Molecular recognition of a TrpR-like protein by a nanobody

An arginine on one helix of the target, the TrpR-like protein YerC/YecD from Eubacteriales, lay where two loops of the starting nanobody converged. Every structure here was modeled, and every verdict on binding is a prediction drawn from those models rather than a measurement.

Target: MTKQPDERKALLFSAVLSLKTPEECENFFCDLCTKTELREMTKRLWAAKLILEGKKYSEIVEETGLSTATITRVNGSLRDGSEGYMTVLSRILKNTEEGK

Starting nanobody: QVQLQESGGGTVQPGGSLKLSCSAAPEYADYIKYMGWFRQAPGQEREFVAGITIKRGSTYYADSVKGRFTISRDNAMNAVYLQMNSVKAEDTAVYYCAAIMIDPDSPLGIPRMYWGQGTQVTVSS

The two are predicted to dock like this:
């Protein structure tokens, strides 16, 4: 089964890499995902952002509605995962002026 | 409090070279997951320049600097360097070091992103 999933992943990644605008992203992901799937993905990425910004778990639950189990999984991926969150978020996160 | 110390900024002629450094205190060496550089020119939003992941050692560059800038890491000194070659006027900006680190005293082991104070690079003829 491993060889067939590798080809399907390659197609998906090529499709994602071809997207040029937020509108293209929205259209593609809205076609690809259910509304629930997309919502959950956006919440997980938002949680990863909040973790890197130093937010408490209670604040992340309040902002995203995710369970603490899910937030713990996101944290685990940031700590010991495939470096995907770190790579992408480090490119797009801006300095927050905490303490100013 | 975790502090990142940037150095190496200054004035450089177009086509010249400059090397930026950023270091964290040595006790944080085993907790650093990622280090990188951002820059902000007057009137612009802060933008990504270069980064390096610790686990895989992968390097990443913004398209505008690819082939001209090189990020490297010195684990013995808990430092990253940005070698800036063939600089252009558009490279003028405040350069910020960033790191994703795990606080060793955190019971949850939560990684957080930390920022340096910034160092000015000015490219002038």
């Amino acid at each position: 089964m491993t060889k067939q999933p590798d080809e399907r992943k390659a197609l998906l990644f090529s499709a994602v890499l071809s997207l040029k605008t937020p509108e293209e992203c929205e259209n593609f992901f809205c076609d690809l995902c259910t509304k629930t799937e997309l919502r959950e993905m956006t919440k997980r990425l938002w949680a990863a952002k909040l973790i890197l910004e130093g937010k408490k778990y209670s604040e992340i639950v309040e902002e995203t509605g995710l369970s603490t189990a899910t937030i713990t999984r996101v944290n685990g991926s940031l700590r010991d995962g495939s470096e995907g969150y770190m790579t992408v978020l480090s490119r797009i996160l801006k300095n927050t002026e905490e303490g100013k | 409090q975790v502090q990142l110390q940037e150095s190496g900024g200054g004035t450089v002629q177009p086509g010249g070279s400059l090397k930026l450094s950023c270091s964290a205190a040595p006790e944080y060496a085993d907790y650093i997951k990622y280090m990188g550089w951002f820059r902000q020119a007057p009137g612009q939003e802060r933008e990504f320049v270069a980064g390096i992941t610790i686990k895989r050692g992968s390097t990443y560059y913004a398209d505008s600097v690819k082939g001209r800038f090189t990020i490297s890491r010195d684990n013995a000194m808990n430092a990253v360097y940005l070698q800036m070659n063939s600089v252009k006027a558009e490279d003028t900006a405040v350069y910020y070091c960033a790191a994703i680190m795990i606080d060793p005293d955190s019971p949850l082991g939560i990684p957080r992103m930390y920022w340096g104070q910034g160092t000015q690079v000015t490219v002038s003829s």

Numbering runs sequentially along each chain, not by an antibody scheme. The arginine, target R79, met the binder's CDR1 and CDR3 loops, while CDR2 faced target E83 and the framework reached target S90 to N95. Each trial made one or more swaps in the template, the best binder so far.

1. The swap I110L changed a CDR3 isoleucine that only grazed target I51, Y57 and N75. Predicted association was favored over the starting design, and the variant became the template. Leucine settled against those same residues, and binder L108 gained contact with target Y57. Moving the branch one carbon outward probably suited this largely hydrophobic patch.

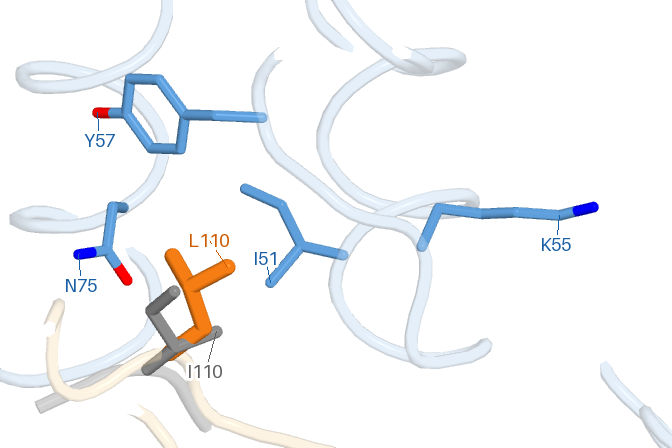
I110L is shown near target I51, Y57 and N75, with the old side chain gray, the new one orange and the target's residues blue. In every panel, a dashed line is a polar contact in that particular model; the text counts only contacts that most of the models share.

2. In T53L+M113I, the CDR2 threonine had hydrogen-bonded to target E83, and the CDR3 methionine had touched target S90 and paired backbones with target L52. Modeled binding appeared about unchanged, so the template stayed. L53 traded the hydrogen bond for packing on target E83 and M86, and I113 kept the backbone pairing. Gains and losses may have cancelled.

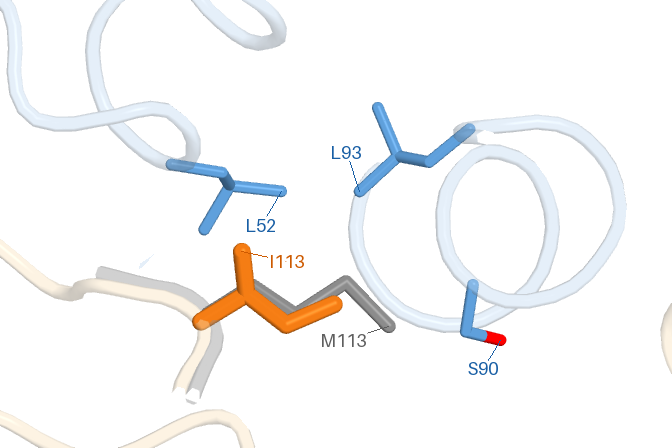
M113I is shown with target L52, S90 and L93.

3. R112Y replaced a CDR3 arginine that rested on target G54. The prediction was reduced binding. The variant could not be placed reliably, leaving the cause uncertain, though a rigid ring may suit this loop of the target less well than a flexible, charged chain.

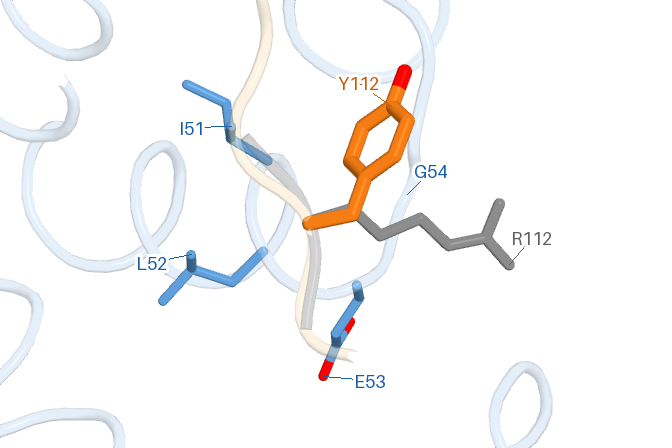
R112Y is shown beside target I51 to G54.

4. T53L+Y60F+P111V+M113I revisited the pair from trial 2, adding swaps at a CDR2 tyrosine on target T87 and a CDR3 proline on target I51, L78 and R79. Predicted binding was much higher, and this became the template. F60 kept its contact, the backbones of V111 and binder G109 hydrogen-bonded to target N75, and binder R112 bonded to the backbone of target I51 and K55. Valine has the backbone NH that proline lacks, which may have helped reseat the loop. The earlier pair had been neutral, so the added swaps presumably mattered, but neither was isolated.

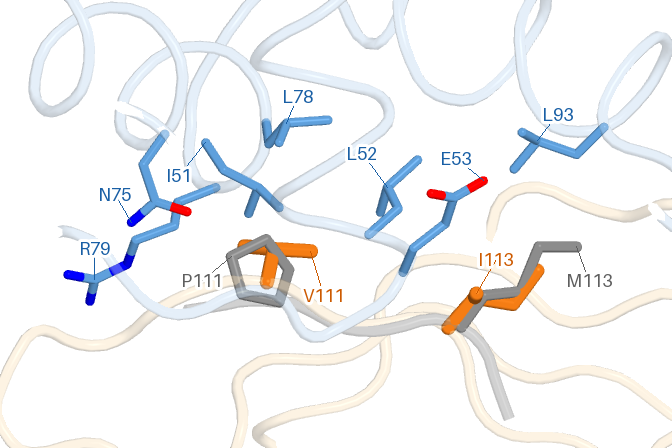
P111V+M113I is shown with target I51, L52, N75, L78 and R79.

5. L53K put a positive charge where leucine lay against target E83. Association was predicted to be strongly disfavored relative to the template. No dependable complex emerged, so the cause is unclear, but a nearby acid was evidently not enough to make lysine welcome.

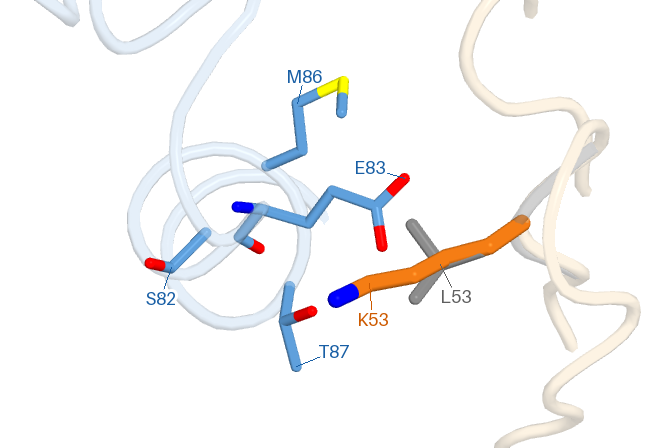
L53K is laid onto the template's pose near target E83, M86 and T87.

6. K55V+G109P+V111A+I113D altered a CDR2 lysine that brushed target E83, the two CDR3 residues bonded to target N75, and the isoleucine on target L52. In the model, binding appeared severely impaired, and the binder's position was unresolved. Proline removes a backbone donor, alanine offers less packing surface, and aspartate brings charge beside a leucine; any could have contributed.

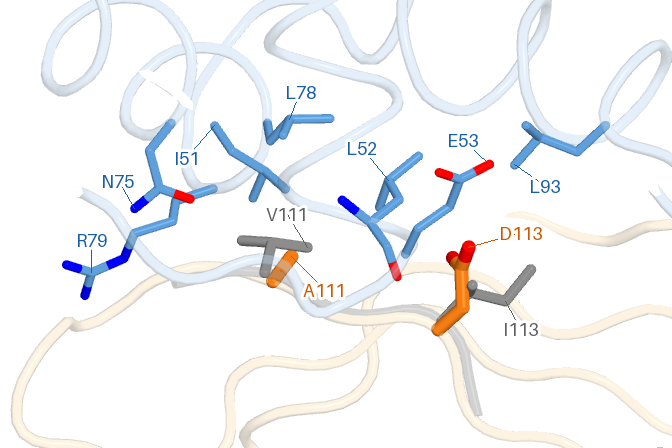
V111A+I113D is laid onto the template's pose near target L52, N75, L78 and R79.

7. L53R replaced the leucine on target E83 with arginine. The computed result was a large drop in binding. R53 formed a salt bridge with target E83 and bonded to the backbone of target G81, but binder R56 lost its own bridge to that glutamate. Binder K33 also lost its hydrogen bond to target R79 and sat near that like charge. With lysine faring similarly, extra positive charge here seemed to disturb existing pairings.

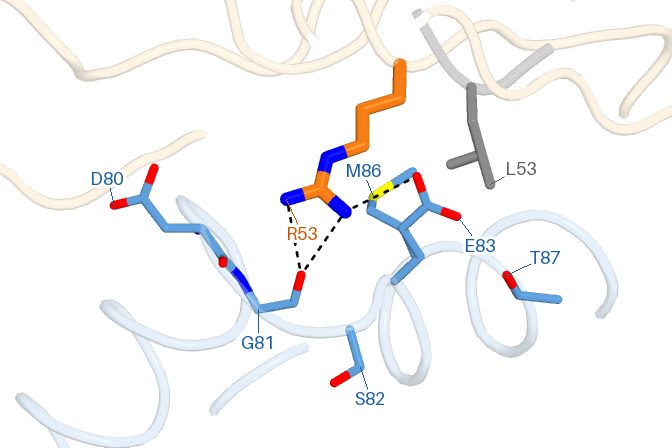
L53R is shown with target G81, E83 and M86.

8. L53I+R56F+I100M+I113T changed the CDR2 leucine and arginine at target E83, and the CDR3 isoleucines on target M86 and L52. Expected binding was far lower. M100 touched more of the target, but F56 could not keep the salt bridge, T113 stopped packing on target L52, and binder R112 let go of target I51 and K55. These losses plausibly outweighed the added packing.

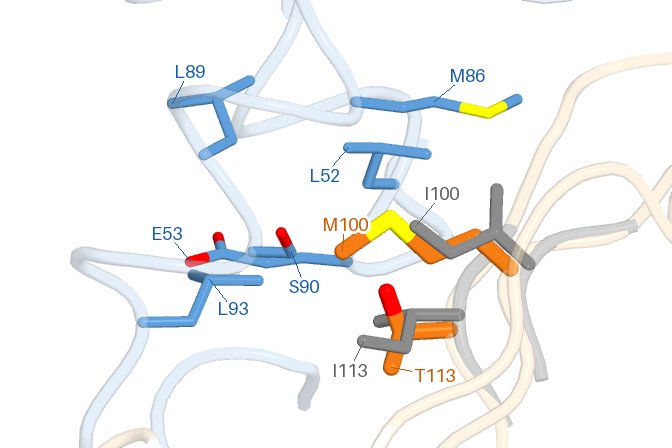
I100M+I113T is shown with target L52, M86 and S90.

9. I102G+R112S shortened two CDR3 residues, one lying on target R79 and the other bonded to the backbone of target I51, G54 and K55. Predicted association fell far below the template's, with no trustworthy docking. Glycine has no side chain to pack and serine lacks arginine's reach, so either loss might have been responsible.

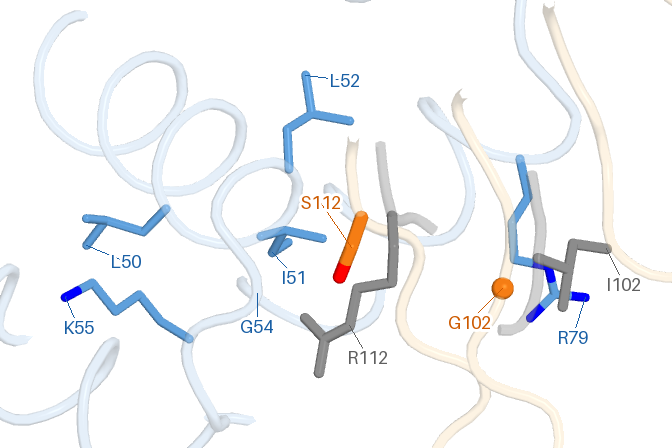
I102G+R112S is shown with target I51, G54, K55 and R79.

10. Y34H+L53A+F60L+V111T changed a CDR1 tyrosine hydrogen-bonded to target S90, along with residues packed on target E83, T87, L78 and R79. Modeled binding appeared greatly weakened, and the arrangement of the complex was uncertain. Smaller or more polar side chains may have stripped away too much hydrophobic surface at once.

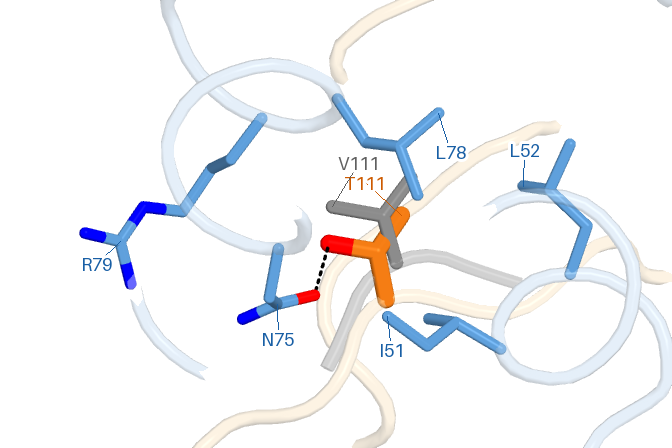
V111T is shown with target N75, L78 and R79.

11. Y31R+L53S+L110N+I113Q replaced a CDR1 tyrosine with no steady target contact and the aliphatic residues on target E83, the I51 patch and L52. The prediction was weaker binding. R31 stayed unengaged, while S53 and N110 hydrogen-bonded to target E83 and Y57. These bonds apparently did not repay the lost packing, or binder R112's lost bonds to target I51 and K55.

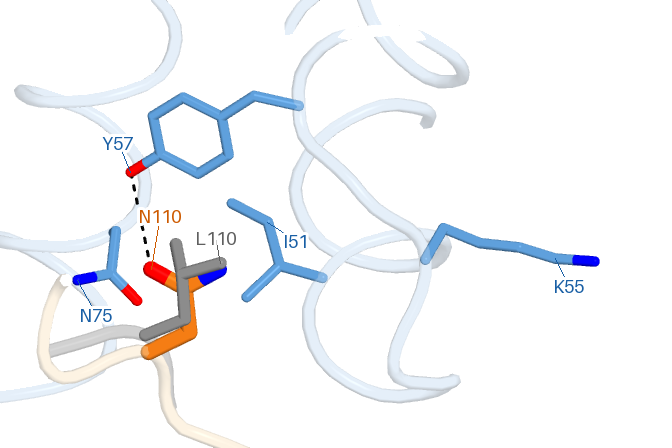
L110N is shown with target I51, Y57 and N75.

12. V111I added one carbon to the valine that packed on target L78 and R79 and bonded through its backbone to target N75. Computed binding was lower. Isoleucine kept those contacts, but binder R112 lost its bonds to target I51 and K55, and binder I113 its packing on target L52. The extra bulk probably displaced the neighboring residues.

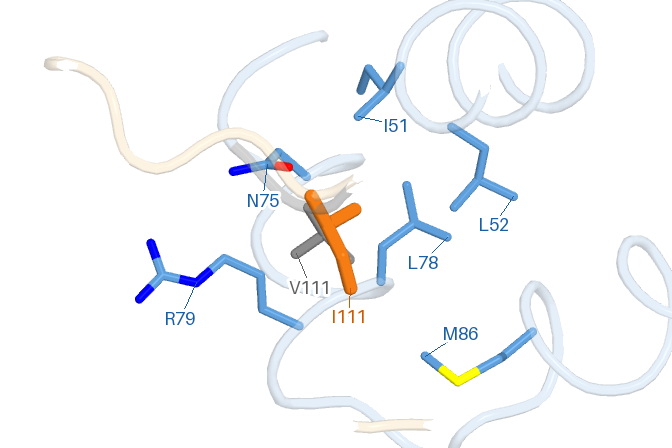
V111I is shown with target L52, N75, L78 and R79.

13. K55N+V111L changed the binder lysine at the fringe of target E83 and the valine on target L78 and R79. Association was strongly disfavored in the prediction. N55 remained marginal and L111 held valine's contacts, yet binder R112 again lost the same bonds, and binder K33 its bond to target R79. Crowding at 111 would fit, although K55N may have contributed.

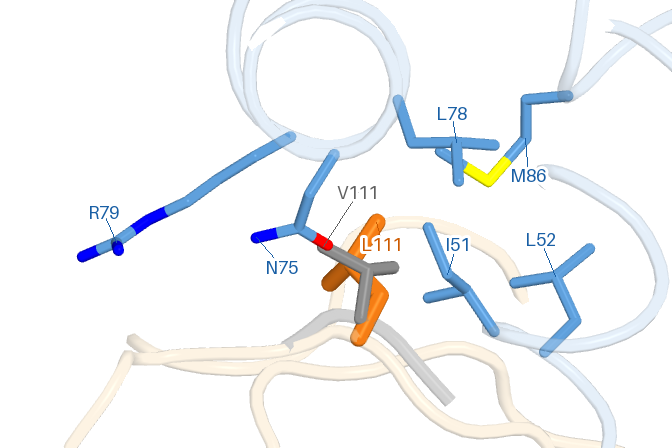
V111L is shown with target N75, L78 and R79.

14. L110F+R112Y placed rings where leucine had packed on target I51, Y57 and N75 and arginine had bonded to the target's backbone. Modeled binding appeared to suffer greatly. F110 no longer touched target I51, and Y112 lay on target I51 and G54 without hydrogen bonds. Aromatic packing seemed a poor substitute for the arginine's donors, though the swaps shared the result.

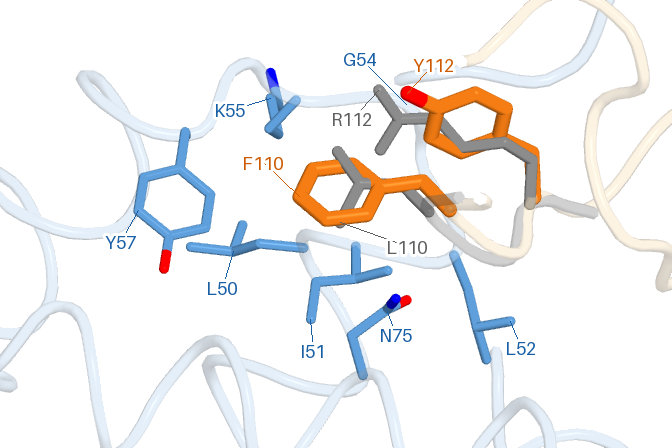
L110F+R112Y is shown with target I51, G54, Y57 and N75.

15. L53W+F60S+I102M+V111I altered residues packed on target E83, T87, R79 and L78. The predicted effect was a steep loss of binding, and no convincing complex was obtained. V111I had already been unfavorable alone; a bulky tryptophan or the missing ring at 60 may have added to the cost.

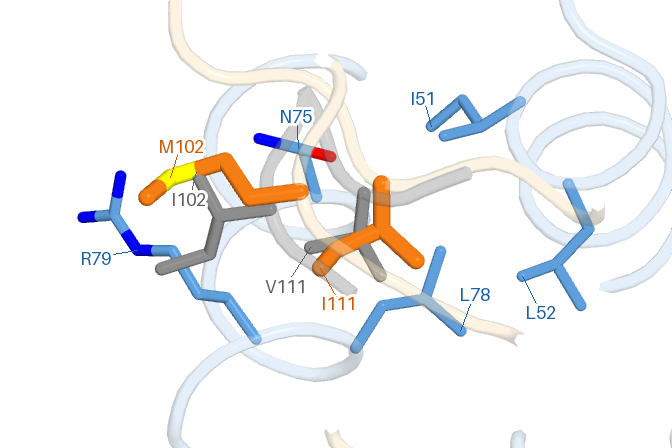
I102M+V111I is shown with target N75, L78 and R79.

16. L110Y exchanged the leucine on target I51, Y57 and N75 for tyrosine. Predicted binding was lower. The ring touched the same residues, but binder R112 lost its bonds to target I51 and K55. The patch seemed to accommodate a ring only at a neighbor's expense.

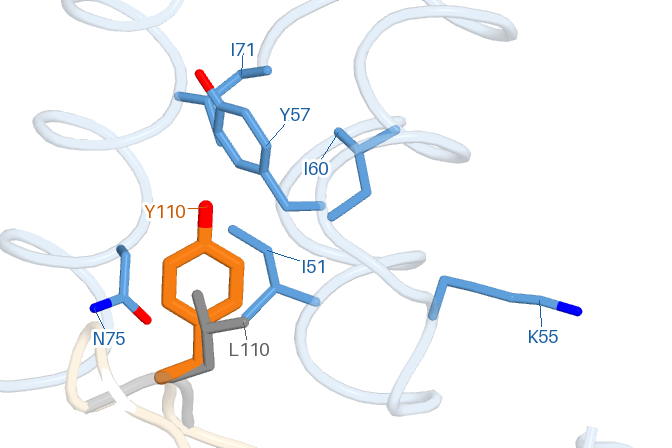
L110Y is shown with target I51, K55, Y57 and N75.

17. Y34L+L108S replaced the CDR1 tyrosine bonded to target S90 and a CDR3 leucine resting on target Y57. Computed association was favored, and the variant became the template. L34 packed on target M86, S108 made only glancing contact, and binder F48 and F60 closed onto target S90. Removing the tyrosine may have let those rings approach, but neither swap was tested alone.

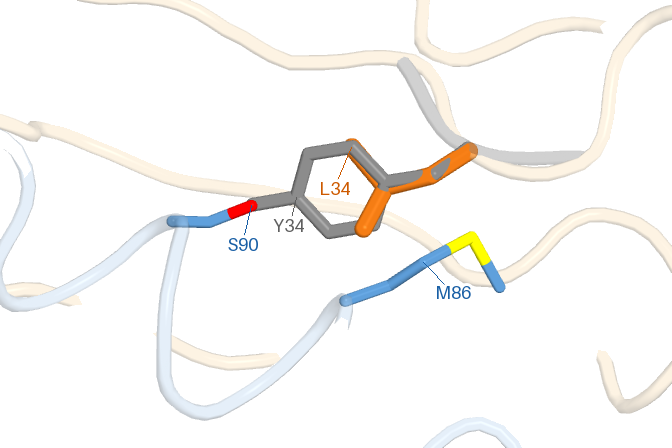
Y34L is shown with target M86 and S90.

18. R56K+R112M changed the arginine salt-bridged to target E83 and the one bonded to the backbone of target I51, G54 and K55. Binding appeared sharply impaired in the model. K56 kept a bond to target S82 but lost the bridge despite its charge, and M112 offered only packing. Arginine's broad guanidinium group probably mattered at one or both sites.

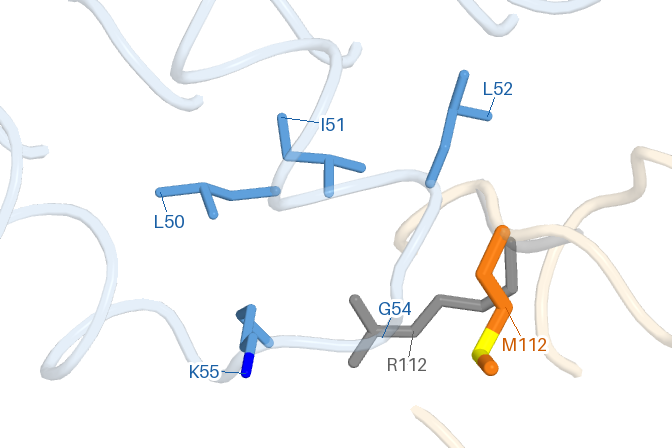
R112M is shown with target I51, L52, G54 and K55.

19. K33L replaced a CDR1 lysine that bonded to the backbone of target R79, formed a salt bridge with target D80 and packed on target R79 and M86. The prediction was reduced binding. Leucine retained only the contact with target M86, suggesting that the charged tip had been useful.

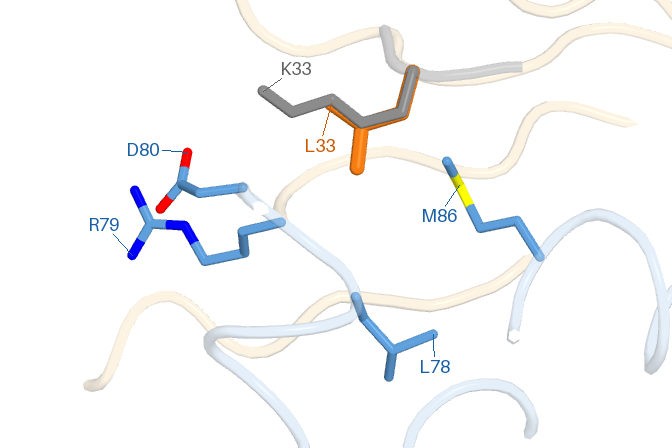
K33L is shown with target R79, D80 and M86.

The best design overall came from trial 17 and carried Y34L+T53L+Y60F+L108S+I110L+P111V+M113I. Its interface was modeled with confidence, and its predicted binding far exceeded that of the starting nanobody.

Final nanobody: QVQLQESGGGTVQPGGSLKLSCSAAPEYADYIKLMGWFRQAPGQEREFVAGILIKRGSTFYADSVKGRFTISRDNAMNAVYLQMNSVKAEDTAVYYCAAIMIDPDSPSGLVRIYWGQGTQVTVSS

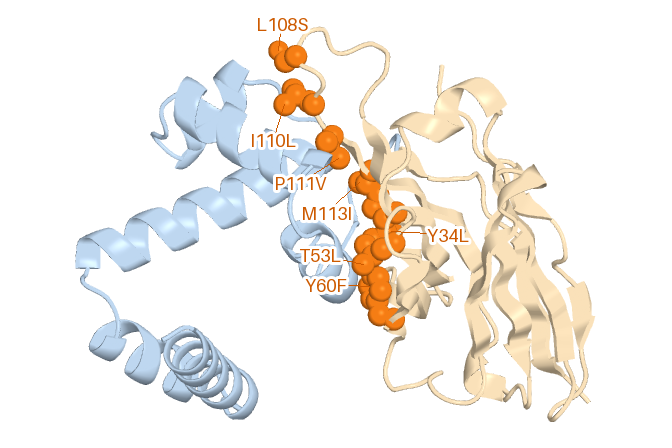
The whole final complex is shown with the target pale blue, the binder pale orange and side chains differing from the start as orange spheres.

Against this target, the predictions favored a closely fitted CDR3: leucine at 110 on target I51 and Y57, valine at 111 on target L78 and R79, and backbone hydrogen bonds from 109 and 111 to target N75 and from 113 to target L52. They also favored three positive binder residues: R112 at the backbone of target I51, G54 and K55, K33 at target D80, and R56 at target E83, though the last was never swapped alone. Aliphatic side chains at 34, 53, 100, 102 and 113 and phenylalanine at 60 supplied further packing, with support only from combined swaps.

The predictions disfavored positive charge at 53, a ring at 110, anything bulkier than valine at 111, and the loss of K33 or R112. A new contact was best judged by what its neighbors gave up, above all the hydrogen bonds of binder R112.